User: The target is the organic solvent tolerance-like N-terminal domain-containing protein.

Target sequence: MDRLYIHSDNLVIDQTKNQACFTGEVILWFDDMMVKTTNLEIFYKTVDNKKTIDYISIPSRLIAKRSNGQELLTATSAKYFVERKELVLLGDVIVQNKDGIIKTDKLVYYTELNNIDYSKSKN

Starting nanobody, numbered sequentially: QVQLVESGGGLVQAGGSLRLSCAASGFKLFSGIMAWYRQAPGKEREWVAAIQLIFGSTKYADSVKGRFTISRDNAKNTVYLQMNSLKPEDTAVYYCYVRAGGEYWGQGTQVTVSA

Predicted structure:
Amino acid sequence: MDRLYIHSDNLVIDQTKNQACFTGEVILWFDDMMVKTTNLEIFYKTVDNKKTIDYISIPSRLIAKRSNGQELLTATSAKYFVERKELVLLGDVIVQNKDGIIKTDKLVYYTELNNIDYSKSKN
Amino acid sequence: QVQLVESGGGLVQAGGSLRLSCAASGFKLFSGIMAWYRQAPGKEREWVAAIQLIFGSTKYADSVKGRFTISRDNAKNTVYLQMNSLKPEDTAVYYCYVRAGGEYWGQGTQVTVSA
């Protein structure tokens, strides 16, 4: 079971916009990652009359660490698409791993390696 | 144009080994997922193994764990599947898959394991 934990100084829920906004010393734990930032927004969607998380937006600078502590990602913003396990990092992206440092403008990271949508396969 | 080309399939006796290759062209295998899937006759395509390219993290289906190893060669833009201790139930068409902004499939390569 995948769990999502968020710590922050402040939380504001706006049900008319289907979002929750976390500010101040934001720490997010999910899958194999821990993320630190200052602003985080959860956007919900309605599926079968139930609210579920659609995606998480991190509109401010973030540091993401893998659970082993040796692999780091930094970026100026990110989005996490919960169902497809896809973390998109944007802006001055720096990856630090055991082999060195990689810099790029955009990085797509998948937190689950066997999540594929076969519905795109046609006859 | 993105293309994935598998090779290395064939006929092998049970207990034997094969090494599959998936060469990519039209993009660099820098980030995203590269994976192997397989499909036996009359069955649904199933996930076998995957590698997260930026960190080299791997994951395996329980049925192949300890027998199969996924690896990569960034200089050749190629991913491999080393298949050891092959069993008749490993018989299938093996497909290379890449998810890196888009989703891409190879043509498949046949692996046949005889008793």

Expert: All structures and binding effects here are computed, not measured.

User: Statement: Lys59Leu with Arg99Asn in the binder would impair recognition of the target. True?

Expert: True, predicted recognition is greatly impaired. Lys59 lies against target Leu113, and Arg99 against target Tyr110. Shorter side chains may not reach them, but the variant has no reliable pose to confirm this.

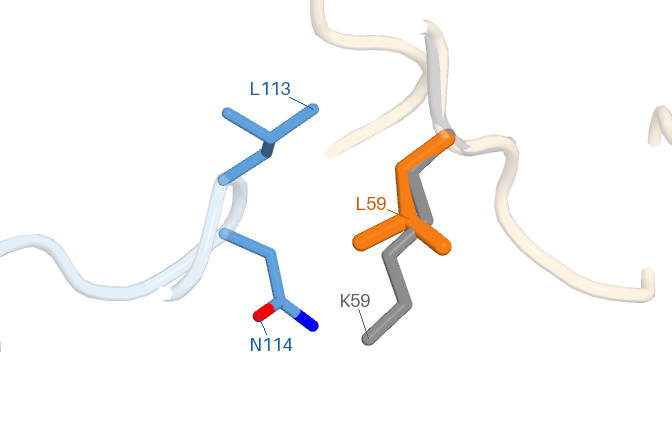
Lys59Leu overlaid on the earlier pose near target Leu113 and Asn114, with old side chains gray, new ones orange and target residues blue. Here and below, any dashes link polar atoms that lie close in one sampled model; the text goes by what most predictions agree on, which may be fewer bonds.

User: Quick question: do Gln52Asp and Ile54Leu make the binder bind better?

Expert: No, it is predicted to bind worse. In CDR2, Gln52 hydrogen-bonds to the target's Tyr110 backbone, while Ile54 touches target Val95, Leu107 and Tyr109. The new pose is uncertain, but aspartate cannot donate a side-chain hydrogen bond as glutamine can.

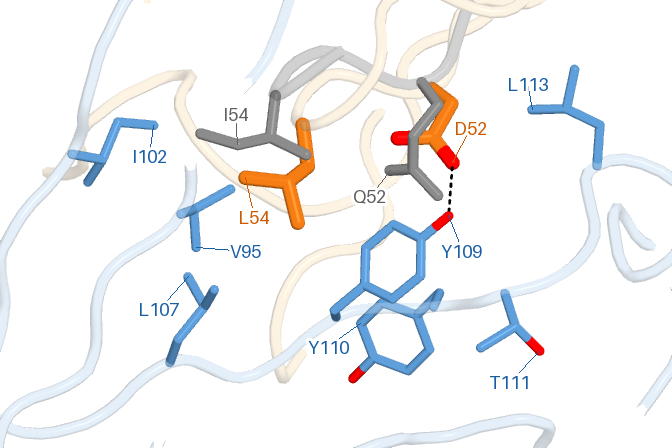
Gln52Asp and Ile54Leu near target Val95, Leu107 and Tyr110.

User: Describe the change in predicted affinity from Ser31Asn with Phe55Arg.

Expert: Predicted affinity falls sharply, leaving no dependable pose. Ser31 touches target Leu107, and Phe55 nestles among target Arg66, Glu71, Leu73, Val95, Asn97 and Tyr109. A positive charge plausibly suits that partly greasy site poorly.

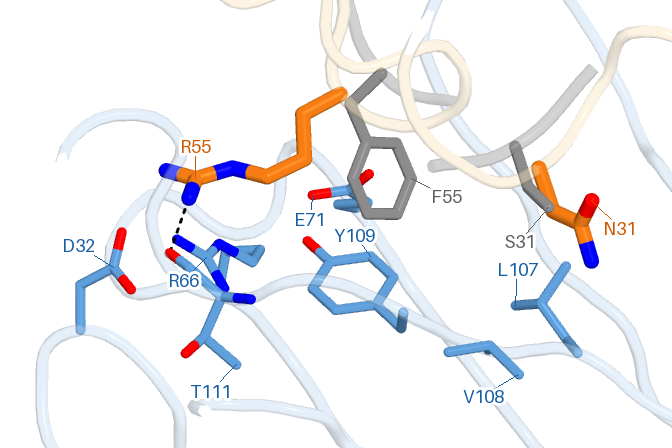
Ser31Asn and Phe55Arg near target Arg66, Glu71 and Leu107.

User: Statement: Phe55Tyr with Glu103Lys would impair recognition. True?

Expert: True, predicted recognition suffers badly, and the binder cannot be placed with confidence. Glu103 only grazes target Ile116 and Asp117, so I suspect the added hydroxyl at the well-surrounded position 55.

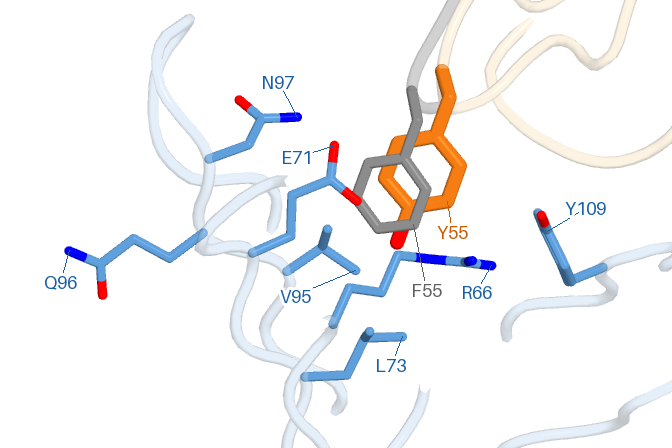
Phe55Tyr near target Leu73, Val95 and Asn97.

User: Do Gln52Met and Phe55Trp improve binding?

Expert: No, modelled binding is worse, and the pose is unresolved. Methionine cannot replicate Gln52's hydrogen bond to the target, and tryptophan may be too bulky for Phe55's site.

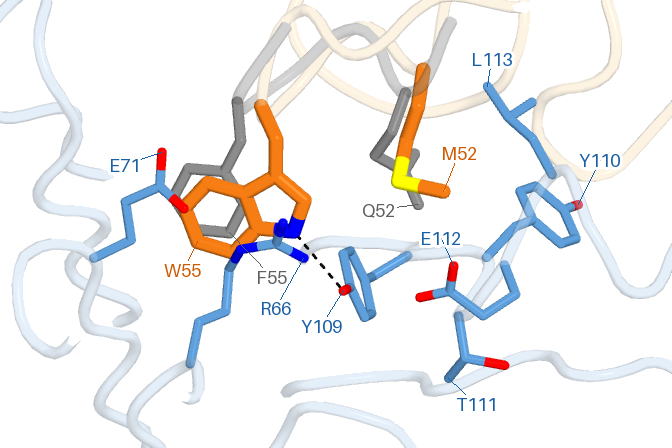
Gln52Met and Phe55Trp near target Arg66, Tyr109 and Tyr110.

User: How does predicted affinity change with Phe55Leu and Ser57Gly?

Expert: Predicted affinity falls, without a trustworthy pose. Leucine stays hydrophobic but lacks the flat ring, while glycine removes the hydroxyl of Ser57, which hydrogen-bonds to target Arg66. Either loss could matter.

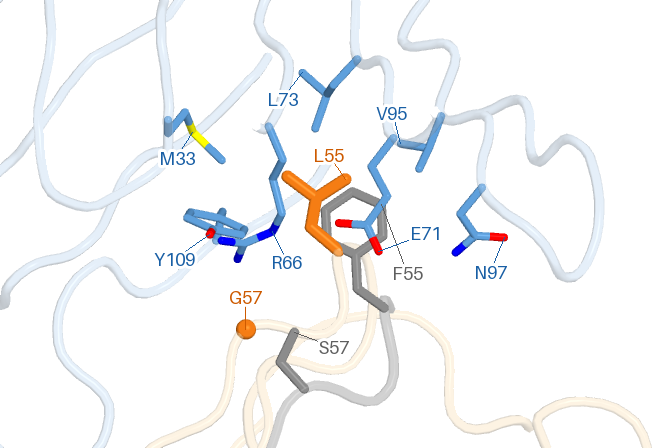
Phe55Leu and Ser57Gly near target Arg66, Leu73 and Val95.

User: Statement: Arg99Tyr with Gly101Ile would impair recognition. True?

Expert: True, predicted recognition drops steeply. In CDR3, Arg99 rests on target Tyr110 and Gly101 just brushes it. Lost charge or crowding could be responsible, but the new contacts are uncertain.

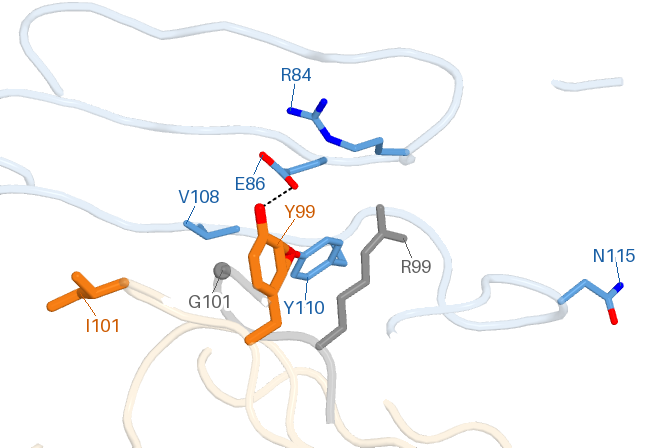
Arg99Tyr and Gly101Ile near target Glu86, Val108 and Tyr110.

User: Do Ser57Asp and Glu103Arg make it bind better?

Expert: Yes, predicted binding goes up, making this the best design so far. Asp57 turns the hydrogen bond with target Arg66 into a salt bridge, despite the target's negative Asp32 nearby. Arg103 only skims target Asp117, but replaces a like charge with an opposite one. Binder Arg99 also gains a salt bridge to target Glu86. Better charge matching probably helps, though neither swap is isolated.

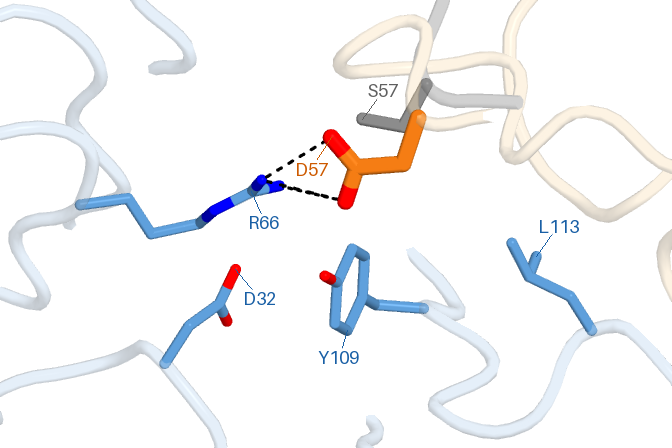
Ser57Asp near target Asp32 and Arg66.

User: Describe the predicted effect of Phe55His with Lys59Arg on that design.

Expert: Predicted affinity plunges, and no convincing pose emerges. Histidine puts a smaller, polar ring in Phe55's site. Arginine keeps the charge but could disturb Lys59's hydrogen bond to target Asn114.

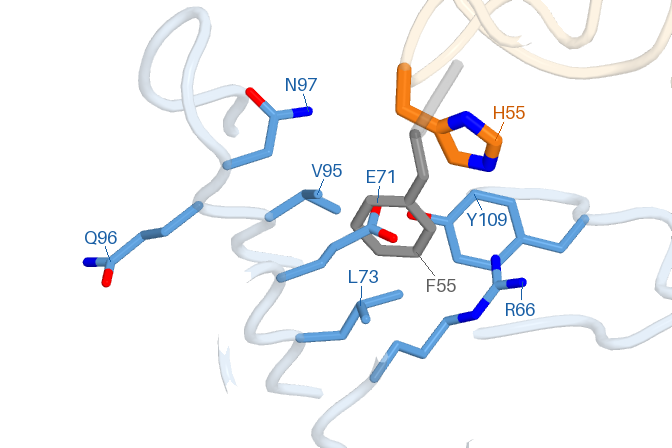
Phe55His near target Leu73, Val95 and Tyr109.

User: Statement: Phe30Tyr with Asp57Gly would impair recognition. True?

Expert: True, predicted recognition is much poorer, with the pose in doubt. Glycine cannot form the salt bridge to target Arg66. Tyrosine also enlarges a CDR1 ring that lies against target Ile102 and Leu107.

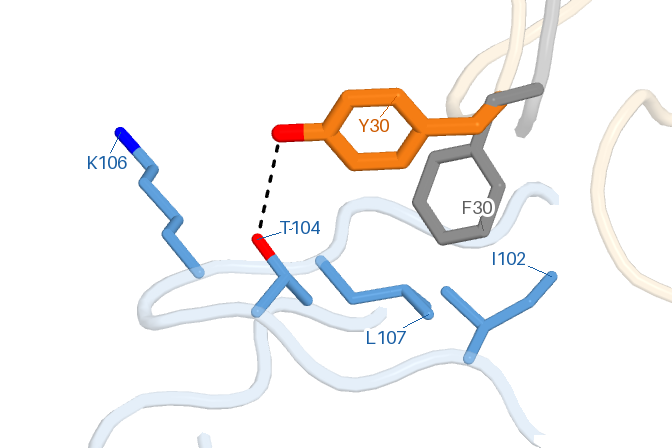
Phe30Tyr near target Ile102 and Leu107.

User: Do Phe30Pro and Ile54Phe strengthen binding?

Expert: No, it is expected to bind far worse, and its placement is unclear. Proline may distort CDR1. Phenylalanine may crowd position 54, which touches target Val95 and hydrogen-bonds through its backbone to target Asn97.

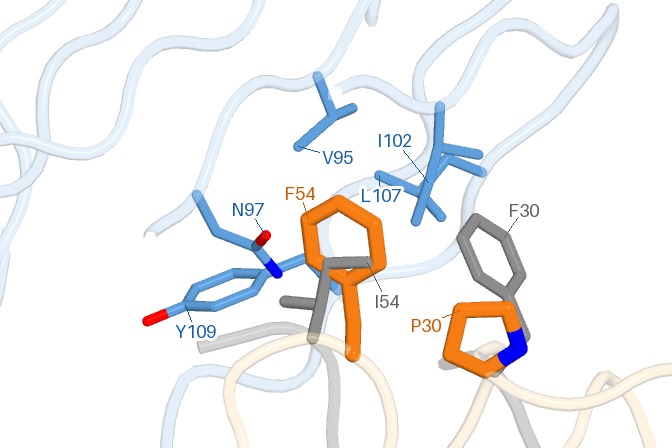
Phe30Pro and Ile54Phe near target Val95, Asn97 and Ile102.

User: What happens to predicted affinity with Asp57Glu and Tyr97Arg?

Expert: Predicted affinity falls. Glu57 keeps the salt bridge to target Arg66 and stays near target Asp32. Binder Arg97 hydrogen-bonds to the target's Asp117 backbone but gives up tyrosine's packing against target Ile116. That lost hydrophobic contact seems the likelier cause.

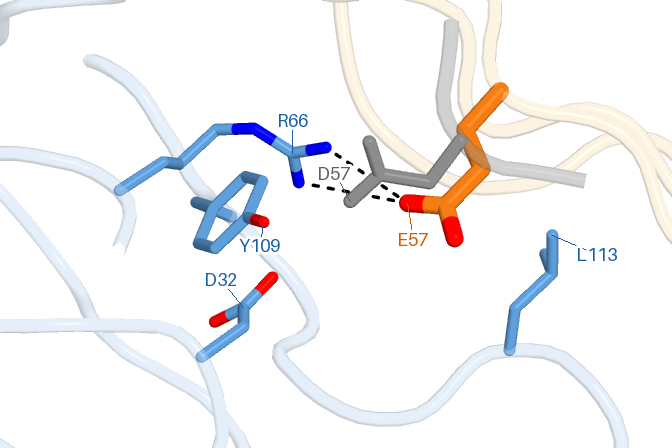
Asp57Glu near target Asp32 and Arg66.

User: Statement: Arg99His with Gly101Tyr would impair recognition. True?

Expert: True, predicted recognition weakens. His99 loses arginine's salt bridge to target Glu86, its hydrogen bond to the target's Arg84 backbone and its contact with target Tyr110. Tyr101 reaches target Lys106 and Val108 but loses glycine's backbone hydrogen bond to Tyr110. Binder Tyr37, Arg45 and Gln52 also shed contacts, suggesting a wider shift.

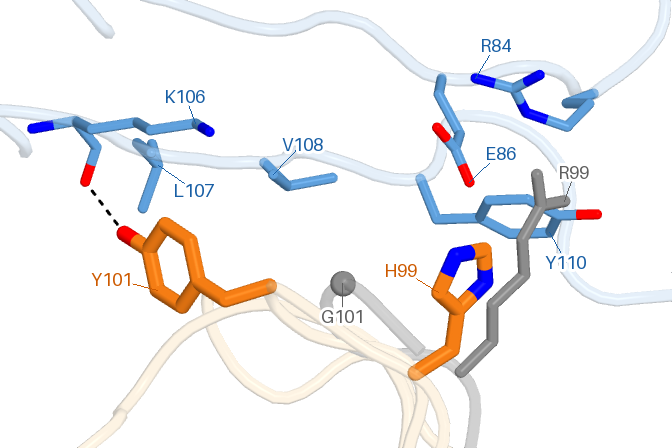
Arg99His and Gly101Tyr near target Glu86, Lys106 and Tyr110.

User: Do Ile33Val and Ile54Ser give better binding?

Expert: Yes, predicted binding goes up, and this becomes the best design so far. Val33 keeps contact with target Tyr110 but lets go of Leu113. Ser54 retains the backbone hydrogen bond to target Asn97 and touches Leu107 instead of Val95. Binder Ser31 and Gly32 now hydrogen-bond to the target's Val108 backbone, and binder Asp57 no longer sits near target Asp32. The smaller side chains may let the loops settle against the target's strand.

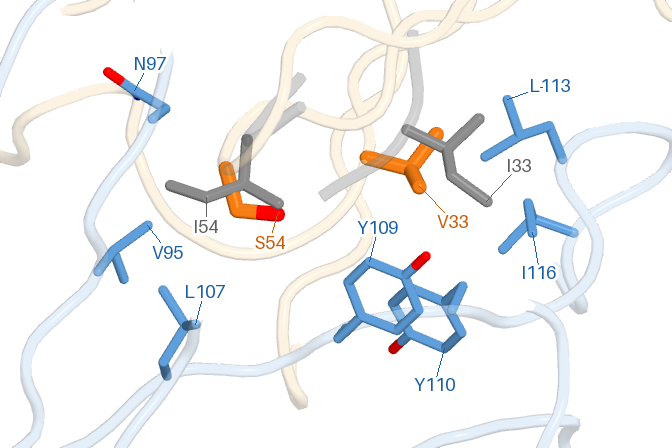
Ile33Val and Ile54Ser near target Asn97, Leu107 and Tyr110.

User: Describe the change in predicted affinity from Ser54Gly with Arg99Tyr.

Expert: Predicted affinity falls sharply. Gly54 keeps the bond to target Asn97 but loses Leu107. Tyr99 still lies against target Tyr110 and Ile116 and avoids the like charge of Arg84, but forfeits the Glu86 salt bridge and a hydrogen bond to Tyr110. Binder Phe30 also leaves target Ile102 and Thr104. These losses apparently outweigh new contacts from binder Ser31, Leu53 and Phe55.

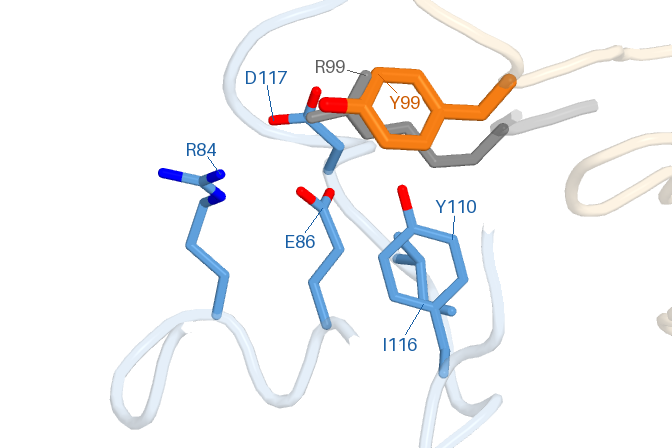
Arg99Tyr near target Arg84, Glu86 and Tyr110.

User: Statement: Phe30His with Ala100Asp would impair recognition. True?

Expert: Not true; predicted recognition improves, so both swaps are kept. His30 holds on to target Ile102 but loses Thr104. Asp100 sits against target Val108, which alanine only grazes. These modest changes do not clearly explain the gain.

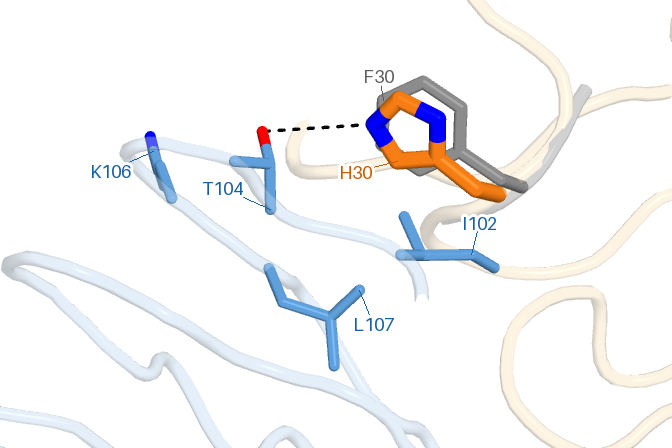
Phe30His near target Ile102 and Thr104.

User: Which design is best overall?

Expert: The one carrying Phe30His, Ile33Val, Ile54Ser, Ser57Asp, Ala100Asp and Glu103Arg. It is predicted to bind far better than the start, with a confidently modelled interface.

Final sequence: QVQLVESGGGLVQAGGSLRLSCAASGFKLHSGVMAWYRQAPGKEREWVAAIQLSFGDTKYADSVKGRFTISRDNAKNTVYLQMNSLKPEDTAVYYCYVRDGGRYWGQGTQVTVSA

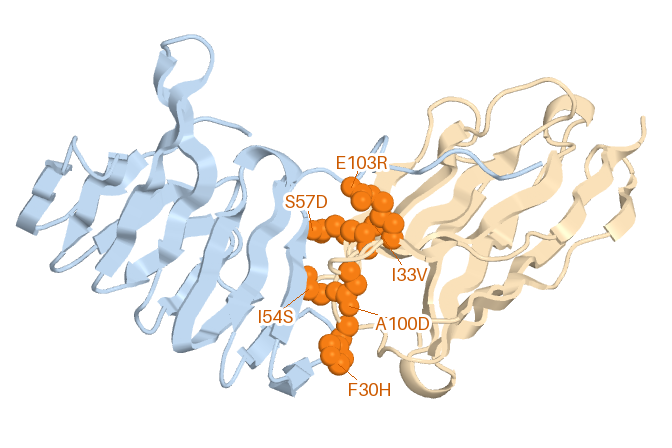
The final complex, with the target pale blue, the binder pale orange and changed side chains as orange spheres.

User: What does this target want from a binder?

Expert: The predictions favor keeping Phe55 in the site around target Leu73, Val95 and Tyr109, and Gln52 bonded to the target's Tyr110 backbone. Binder Ser31 and Gly32 hydrogen-bond to target Val108, while binder Tyr37, Tyr97 and Trp105 gather around target Ile116 and Tyr118. Small side chains suit positions 33 and 54, as does a compact ring at 30.

For charge, they favor Asp57 facing target Arg66 and Arg103 facing target Asp117, both salt bridges in the final model. Arg99 is worth keeping against target Tyr110 and Ile116, although its Glu86 salt bridge is absent from that model.

They disfavor replacing Phe55, Arg99, Gln52 or Lys59, adding bulk at 101, and using phenylalanine or glycine at 54. Every variant carries two swaps, so each single-position preference remains an inference.